Substitutions in a nanobody against a bacterial sulfurtransferase

The target, a bacterial sulfurtransferase: MSDTMTPEELEQKLKGGNPPQVLDVRRKTDRESDPAMIPGAEWKDPEQVGEWGAALGSREVVVYCARGGSVSRSVQENLRQKNIDAKFIEGGLEAWKRSGRSVEKP

The starting nanobody, numbered sequentially along its chain: QVQLVESGGGLVRPGGSLRLSCAASGSISSFESMGWYRQAPGKQRELVARIFDDGITLYADSVKGRFTISRDNAKNAVYLQMNSLKPEDTAVYYCNAQRETSTFRDYWGQGTQVTVSS

Computed backbone of the complex, before any changes:
């Protein structure tokens, strides 16, 4: 079972009938340097994953950070320990933008 | 070549404390994060705690409030202070370092045994 999802795969799921919940788990400094977000995404503080992760419903979850590195991987691992169906975006927000896909500004 | 060497494991009674250390052969500031995983017999390896280069931390729910991860850049080391130990904390604990440049890279220590038994 893959722990990751590409921007293309996420876009297809967002067009489907049961889209995943998209969470921006970037650290504050990364968000300040680039405030744009994947459309429909909600920011969640990665340091608080224990608290907000417990409140997530049964919906599939996709998380992302700036480049798909250690932050989003660690958040995904924590959520999986809670039996949440979570993946992270390969290459993060940078890959999403590089693929030509749109973003939202807060 | 990056090498990670753990120390501080051992046998301790329930309620006791241990401090794990992980010394890195390279500068720990060159990693996006460092952390500790553990694996008990018959179980999958799980993330216990991780500290990032900007100081934020993540903990497994089962250890939050009892374990504290920290780093010391001057000593090129990361630590796991384990308090209020329980038998279910018994496992081999592995130090891990992660770096993302053009590709993602993991580095692992050899592991240190922690046994919590009365």
């Amino acid at each position: 079972m893959s722990d990751t999802m590409t921007p293309e795969e996420l876009e297809q799921k967002l067009k489907g009938g049961n889209p995943p919940q998209v969470l921006d788990v970037r650290r504050k400094t990364d968000r300040e340097s680039d405030p744009a977000m994947i459309p429909g995404a909600e920011w969640k503080d990665p340091e608080q994953v224990g608290e907000w992760g417990a409140a997530l419903g049964s919906r599939e979850v996709v998380v992302y950070c700036a480049r798909g590195g250690s932050v989003s991987r660690s958040v995904q691992e924590n959520l999986r320990q809670k039996n949440i169906d979570a993946k992270f975006i390969e290459g993060g927000l940078e890959a999403w933008k590089r693929s030509g896909r749109s973003v939202e500004k807060p | 070549q990056v090498q990670l060497v753990e120390s501080g494991g051992g046998l301790v009674r329930p309620g006791g404390s241990l401090r794990l250390s992980c010394a890195a052969s390279g500068s720990i500031s060159s990693f996006e994060s460092m952390g500790w995983y553990r694996q008990a017999p018959g179980k999958q390896r799980e993330l216990v705690a991780r500290i990032f280069d900007d100081g934020i931390t993540l903990y497994a729910d089962s250890v939050k409030g009892r374990f504290t991860i920290s780093r010391d850049n001057a000593k090129n080391a990361v630590y796991l202070q384990m308090n209020s130990l329980k038998p279910e904390d018994t496992a081999v604990y592995y130090c891990n370092a992660q770096r993302e440049t053009s590709t993602f890279r993991d580095y692992w220590g050899q592991g240190t045994q922690v046994t919590v038994s009365s």

All structures and outcomes here are computed predictions, with nothing measured at the bench.

1. The starting nanobody is the baseline, and the first candidate makes E32->D in CDR1, where the glutamate rests against target S70 and hydrogen-bonds to its backbone. The predicted interface is plausibly about as stable as before, so the baseline stays. The shorter aspartate makes no lasting contact, but binder E100 takes up a bond to the same backbone, which may compensate.

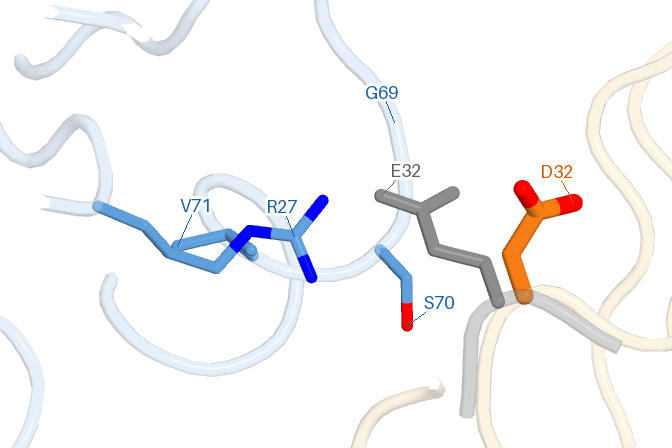
E32->D, with the old side chain in gray, the new one in orange, and target R27, G69, S70 and V71 in blue. In every panel, a dashed line is a polar contact in that particular model; some don't hold up in repeat predictions, and the text doesn't count them.

2. This candidate combines E32->H, F52->M and D54->W. E32 contacts target S70, while in CDR2, F52 lies against target S70 and V71 and D54 forms a salt bridge with target R27. According to the structural model, the set greatly decreases binding. The nanobody can no longer be placed reliably, so there are no new contacts to interpret and no single substitution to blame.

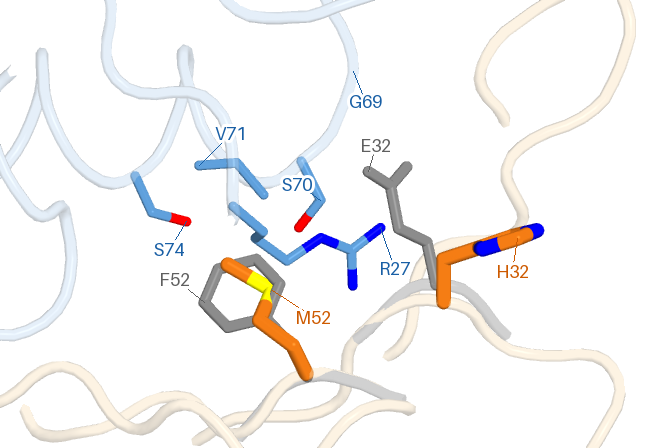
F52->M and E32->H overlaid on the baseline pose, near target R27, S70, V71 and S74.

3. Here L58->F in CDR2 comes with Q98->L and F104->V in CDR3. L58 nestles among target P46, V49, S74 and V75, Q98 hydrogen-bonds to target S70, and F104 leans on target R73. The predicted outcome for target engagement is a large loss, with no dependable binding geometry. Crowding at position 58 is one possibility, though the three effects cannot be separated.

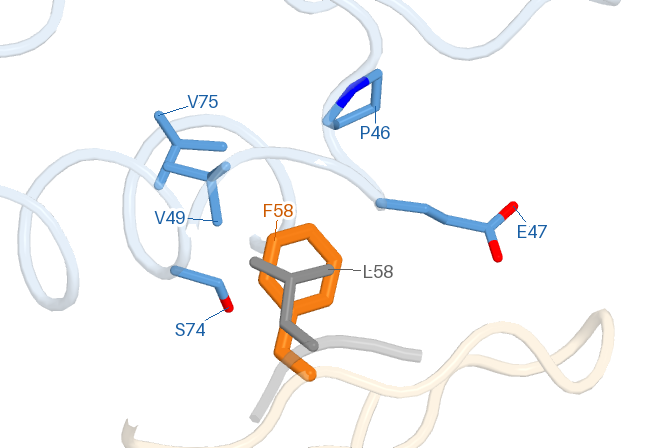
L58->F among target P46, E47, V49, S74 and V75.

4. The substitutions are G55->Y, T57->K and F104->E. G55 has no stable partner, T57 hydrogen-bonds to target E47 through both backbone and side chain, and F104 touches target R73. The modelled interface is plausibly less stable. K57 keeps only the backbone bond, while Y55 and E104 engage nothing consistently. Both new charges look complementary to the target on paper, yet neither forms a salt bridge.

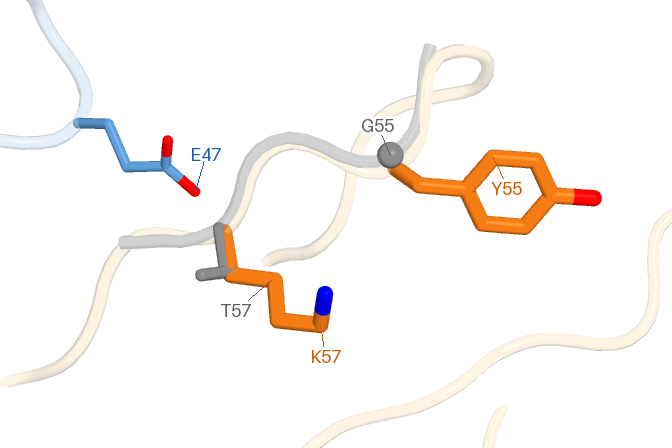
T57->K and G55->Y shown with target E47.

5. R50->Q alone replaces a CDR2 arginine that hydrogen-bonds to target S74. According to the structural model, this sharply decreases binding. Glutamine keeps that bond, binder E100 gains a salt bridge to target R67, and binder T57 loses its side-chain bond to target E47. These modest shifts do not explain so large a drop.

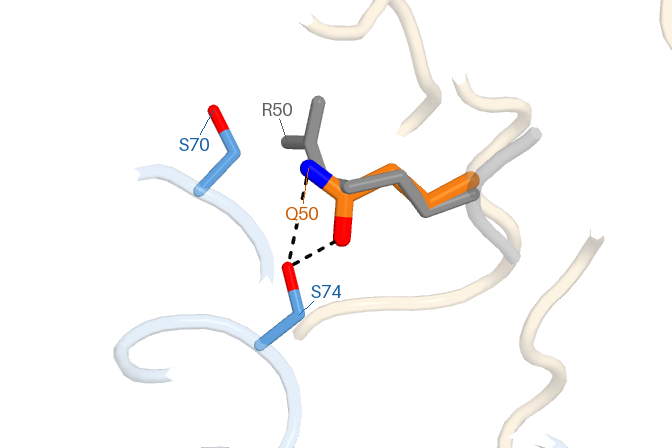
R50->Q beside target S70 and S74.

6. D53->W, G55->M and T57->D all fall in CDR2. D53 pairs with target R27, G55 has no regular contact, and T57 bonds to target E47. For engagement of the target, the computed result is a large loss, and no convincing pose emerges. Removing an acid beside the target's arginine and adding one beside its glutamate could both be unfavorable.

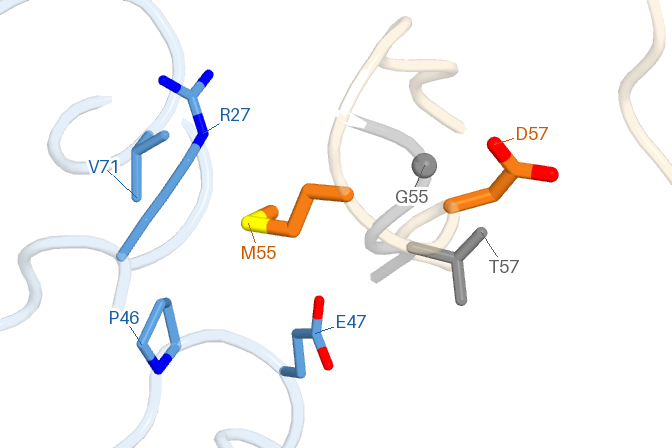
T57->D and G55->M near target R27, P46, E47 and V71.

7. This candidate carries R50->M, G55->K and Y59->F. R50 bonds to target S74, G55 is unengaged, and Y59 uses its backbone to bond to target N78. The predicted interface is plausibly as stable as before, and the baseline is unchanged. M50 only grazes S74, K55 finds no partner, and F59 retains the backbone bond, which needs no hydroxyl. Binder E32 and E100 gain interactions with target S70 and R67 as binder F104 leaves target R73. Arginine at 50 therefore seems replaceable, at least in this combination.

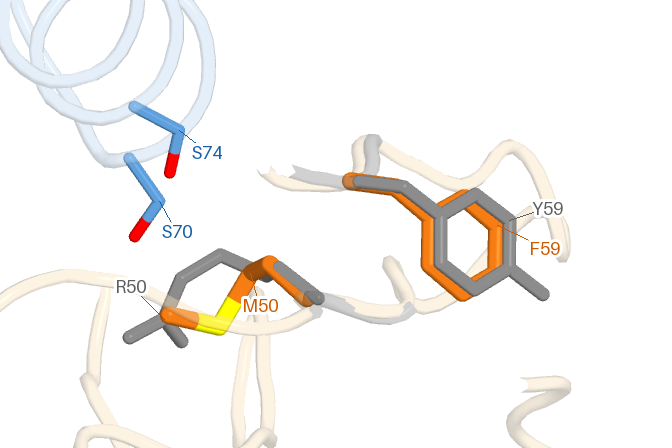
R50->M and Y59->F shown with target S70 and S74.

8. F52->Y, D54->N and F104->L alter the ring against target S70 and V71, an acid paired with target R27, and the ring against target R73. According to the structural model, binding decreases greatly, and the nanobody's placement becomes uncertain. Each change looks conservative, but asparagine cannot form a salt bridge, which may be part of the cost.

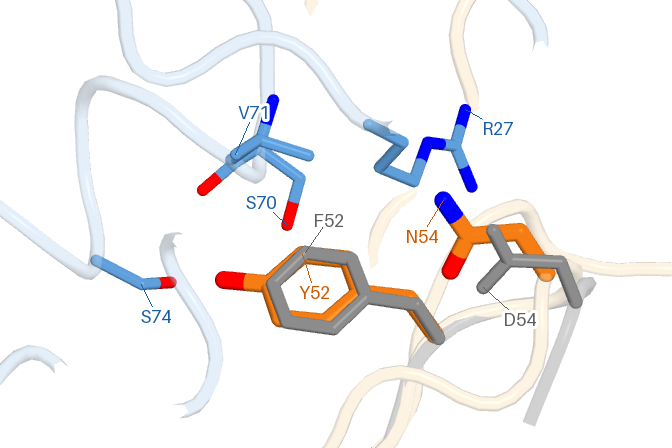
F52->Y and D54->N overlaid on the baseline pose, near target R27, S70, V71 and S74.

9. D53->Q on its own neutralizes the other aspartate paired with target R27. The predicted outcome for engagement is a loss. Q53 only brushes the arginine, and a new salt bridge from binder E100 to target R67 does not make up the difference. Since this substitution is isolated, it is reasonable to infer that the negative charge at 53 is useful.

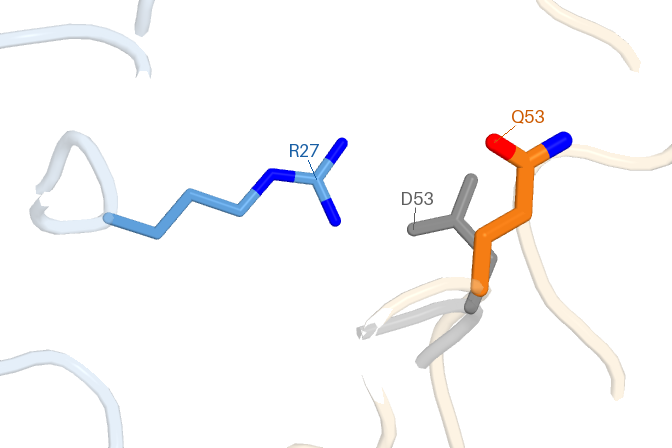
D53->Q beside target R27.

10. F104->D puts an acid in place of the ring lying against target R73. The modelled interface is plausibly about as stable as before, so the starting design remains the baseline. D104 holds no persistent contact. Binder E100 gains a bridge to target R67, and binder E32 trades packing for a hydrogen bond at target S70, while binder T57 and Q98 lose their side-chain bonds. The ring at 104 appears dispensable here.

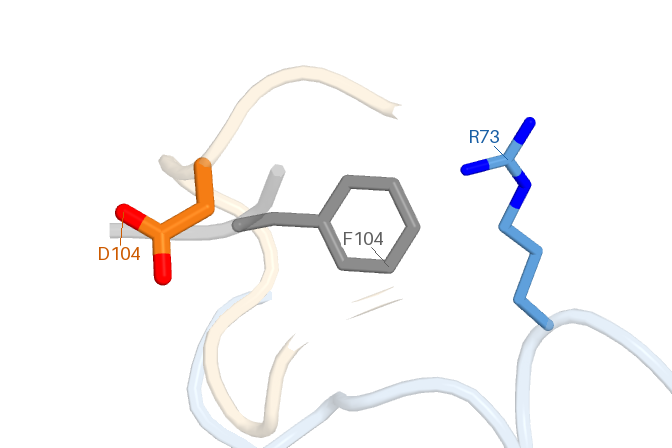
F104->D beside target R73.

11. D54->S, L58->I and Y59->A come together. D54 pairs with target R27, L58 sits among target P46, V49, S74 and V75, and the Y59 backbone bonds to target N78. According to the structural model, the combination decreases binding a great deal. S54 still touches R27, but with a hydrogen bond in place of the salt bridge. I58 reaches only P46 and S74, A59 keeps the backbone bond, and binder T57 loses its side-chain bond to target E47. The missing charge is a plausible contributor.

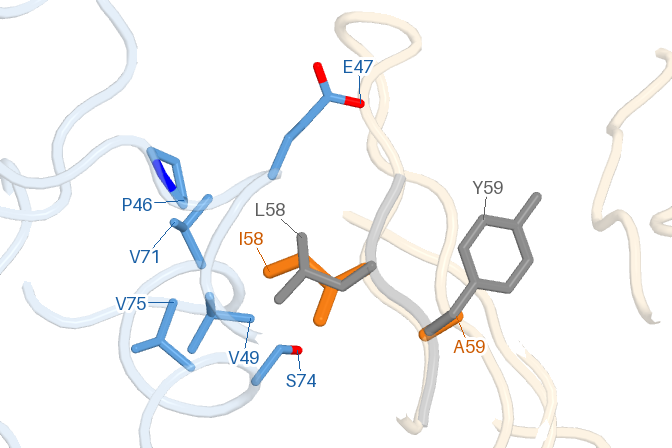
L58->I and Y59->A near target P46, V49, S74 and V75.

12. L58->I now appears alone, moving the branch point of the side chain that contacts target P46, V49, S74 and V75. The predicted outcome for engagement is an improvement, and this becomes the baseline. I58 packs only against P46, and the added bridge from binder E100 to target R67 also occurs in losing candidates, so the contacts do not explain the gain. The result does suggest that candidate 11 suffers from D54->S, Y59->A or the combination.

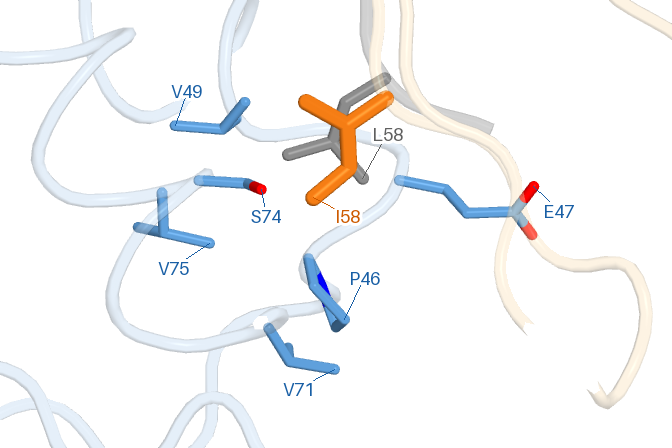
L58->I among target P46, V49, V71, S74 and V75.

13. With I58 in place, the substitutions are F52->Y, D54->R and F104->Y. F52 touches target S70 and V71, D54 pairs with target R27, and F104 now lies against target G69, R73 and F88. The predicted interface is plausibly far less stable, with no trustworthy pose. An arginine at 54 could repel R27, although either tyrosine may also contribute.

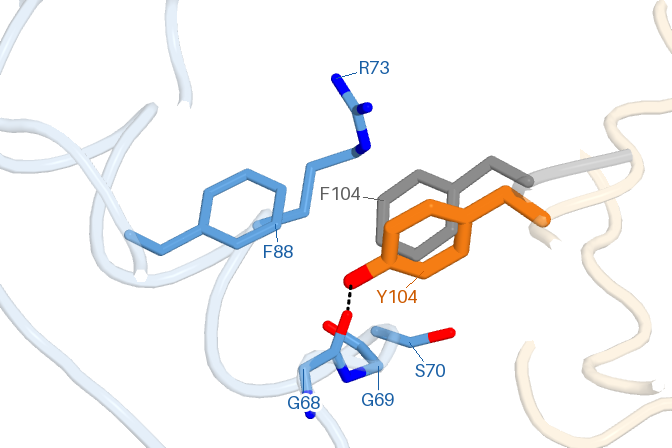
F104->Y near target G68, G69, S70, R73 and F88.

14. I58->F, F104->W and D106->E each enlarge a side chain. I58 touches target P46, F104 touches target G69, R73 and F88, and D106 in CDR3 forms a salt bridge with R73. According to the structural model, binding falls steeply. F58 reaches target P46, V49, S74 and V75, and W104 covers target G69, S70 and R73, but E106 has no steady partner. Binder K64 and Q98 also lose contacts with target E47 and R73, respectively. The larger rings may displace their neighbors, so broader packing need not mean a better fit.

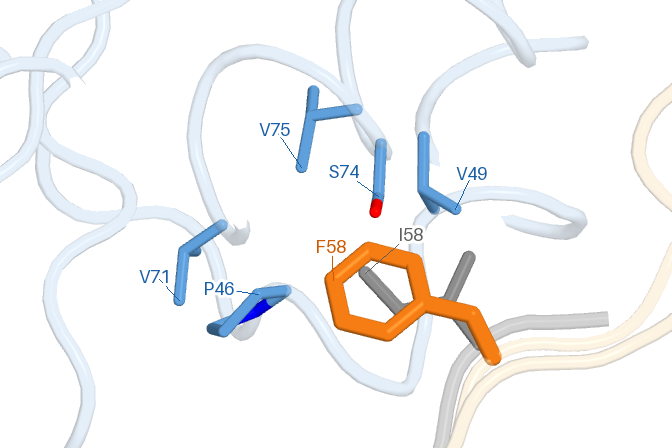
I58->F among target P46, V49, V71, S74 and V75.

15. F52->W, D54->E and I56->S all alter CDR2. F52 lies against target S70 and V71, D54 pairs with target R27, and I56 touches target R27 and E47. The computed outcome for engagement is an improvement, and all three join I58 in the baseline. W52 spans target R27, S70, V71 and S74 and hydrogen-bonds to S70, while E54 and S56 preserve their predecessors' contacts. Binder E32 lets go of S70, and binder K64 loses its bond to the E47 backbone. The indole's wider face and NH donor could explain the gain, but no candidate isolates it.

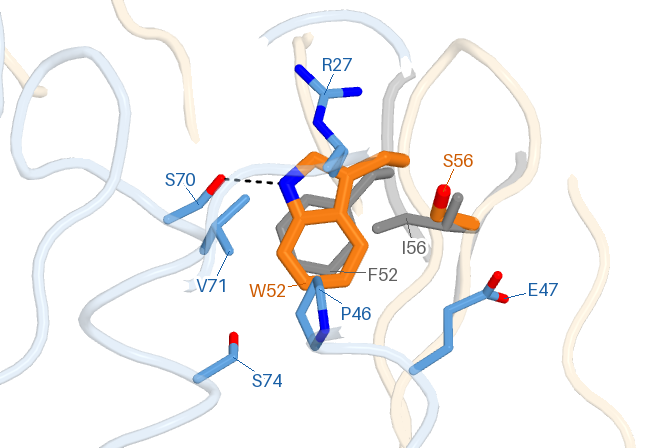
F52->W and I56->S near target R27, E47, S70, V71 and S74.

16. S33->Q, R50->Q and D53->T replace the binder's hydrogen-bond partners for target S70 and S74 and a salt-bridge partner for target R27. The modelled interface is plausibly much less stable, and the nanobody has no well-defined position. R50->Q and neutralizing position 53 are each unfavorable alone in the starting design, so both may matter here. The effect of Q33 is unknown.

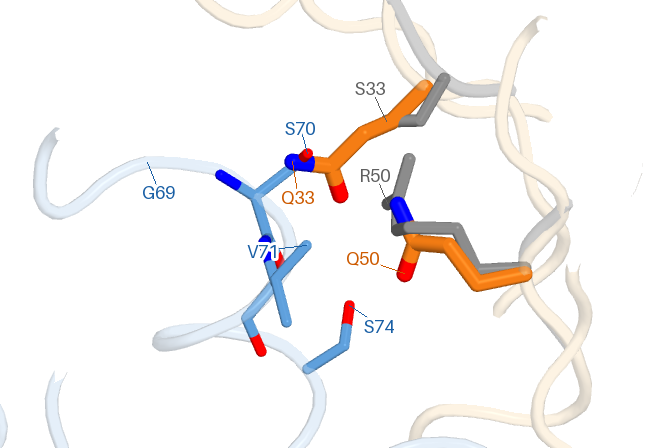
R50->Q and S33->Q overlaid on the baseline pose, near target G69, S70, V71 and S74.

17. This candidate makes G55->A, S56->R and I58->N. In the baseline, G55 skims target E47, S56 touches target R27 and E47, and I58 rests on target P46 and S74. According to the structural model, binding decreases greatly, leaving no reliable arrangement to inspect. A polar amide may suit the largely nonpolar patch around P46 poorly, and R56 would bring positive charge close to R27.

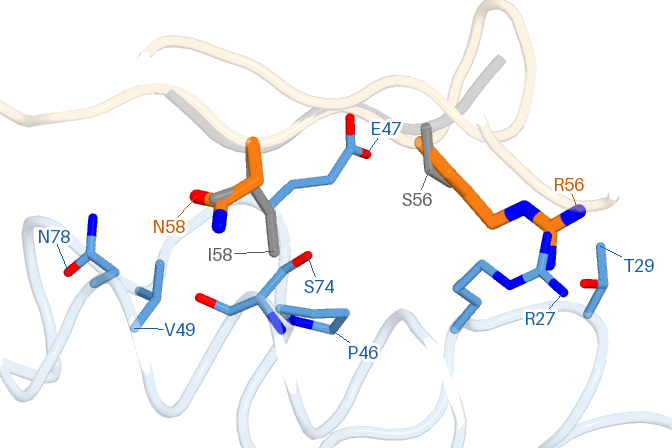
I58->N and S56->R overlaid on the baseline pose, near target R27, P46, E47, V49 and S74.

18. Q98->I, R105->T and D106->E all sit in CDR3. Q98 currently packs against target S70, while R105 and D106 have no lasting contacts. The predicted outcome for engagement is an improvement, and all three are kept. I98 stays against S70, T105 remains unengaged, and E106 forms a salt bridge with target R73. That arginine also gains a hydrogen bond from binder Y37, loses contact with binder F104, and comes near the like charge of binder R50. Binder D61 adds a bond to target N78. The new bridge may help, but E106 makes none in candidate 14, so its value probably depends on its neighbors.

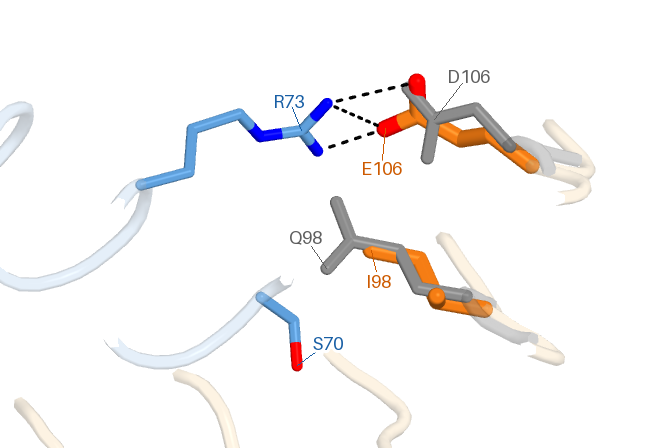
Q98->I and D106->E beside target S70 and R73.

The best design overall is candidate 18, which carries F52->W, D54->E, I56->S, L58->I, Q98->I, R105->T and D106->E. Its interface is modelled with confidence, and it is predicted to bind far better than the starting nanobody.

Its sequence: QVQLVESGGGLVRPGGSLRLSCAASGSISSFESMGWYRQAPGKQRELVARIWDEGSTIYADSVKGRFTISRDNAKNAVYLQMNSLKPEDTAVYYCNAIRETSTFTEYWGQGTQVTVSS

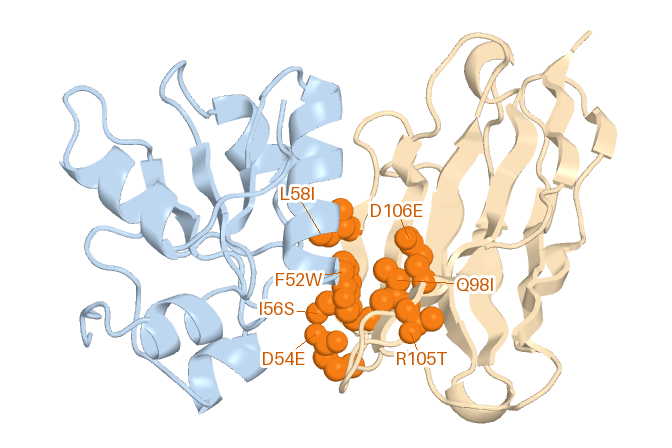
The whole final complex, with the target in pale blue, the binder in pale orange, and side chains that differ from the start as orange spheres.

Against this target, the predictions favor an interface built around CDR2, with acids at binder positions 53 and 54 facing target R27. They favor tryptophan at 52 across target R27, S70, V71 and S74, at least alongside E54 and S56. At 58, beside target P46 and S74, they prefer a medium-sized aliphatic side chain, and isoleucine there is the only substitution that improves the design by itself.

Around that core, binder positions 57 and 59 bond through their backbones to target E47 and N78. Binder S33 and E100 offer hydrogen bonds to target S70, and the favored CDR3 combination sets I98 against that serine and E106 against target R73. The framework also takes part, with binder Y37, L47, D61 and K64 meeting target E77, Q81, K82 and E51, respectively, though no candidate varies them.

The clearest thing to avoid is removing the acid at 53 or 54, since every candidate that does so is predicted to bind less well. The predictions also disfavor glutamine at 50. Tyrosine or methionine at 52, a charge at 57, and phenylalanine or asparagine at 58 appear only in losing combinations, so they deserve caution even though their individual effects are unresolved.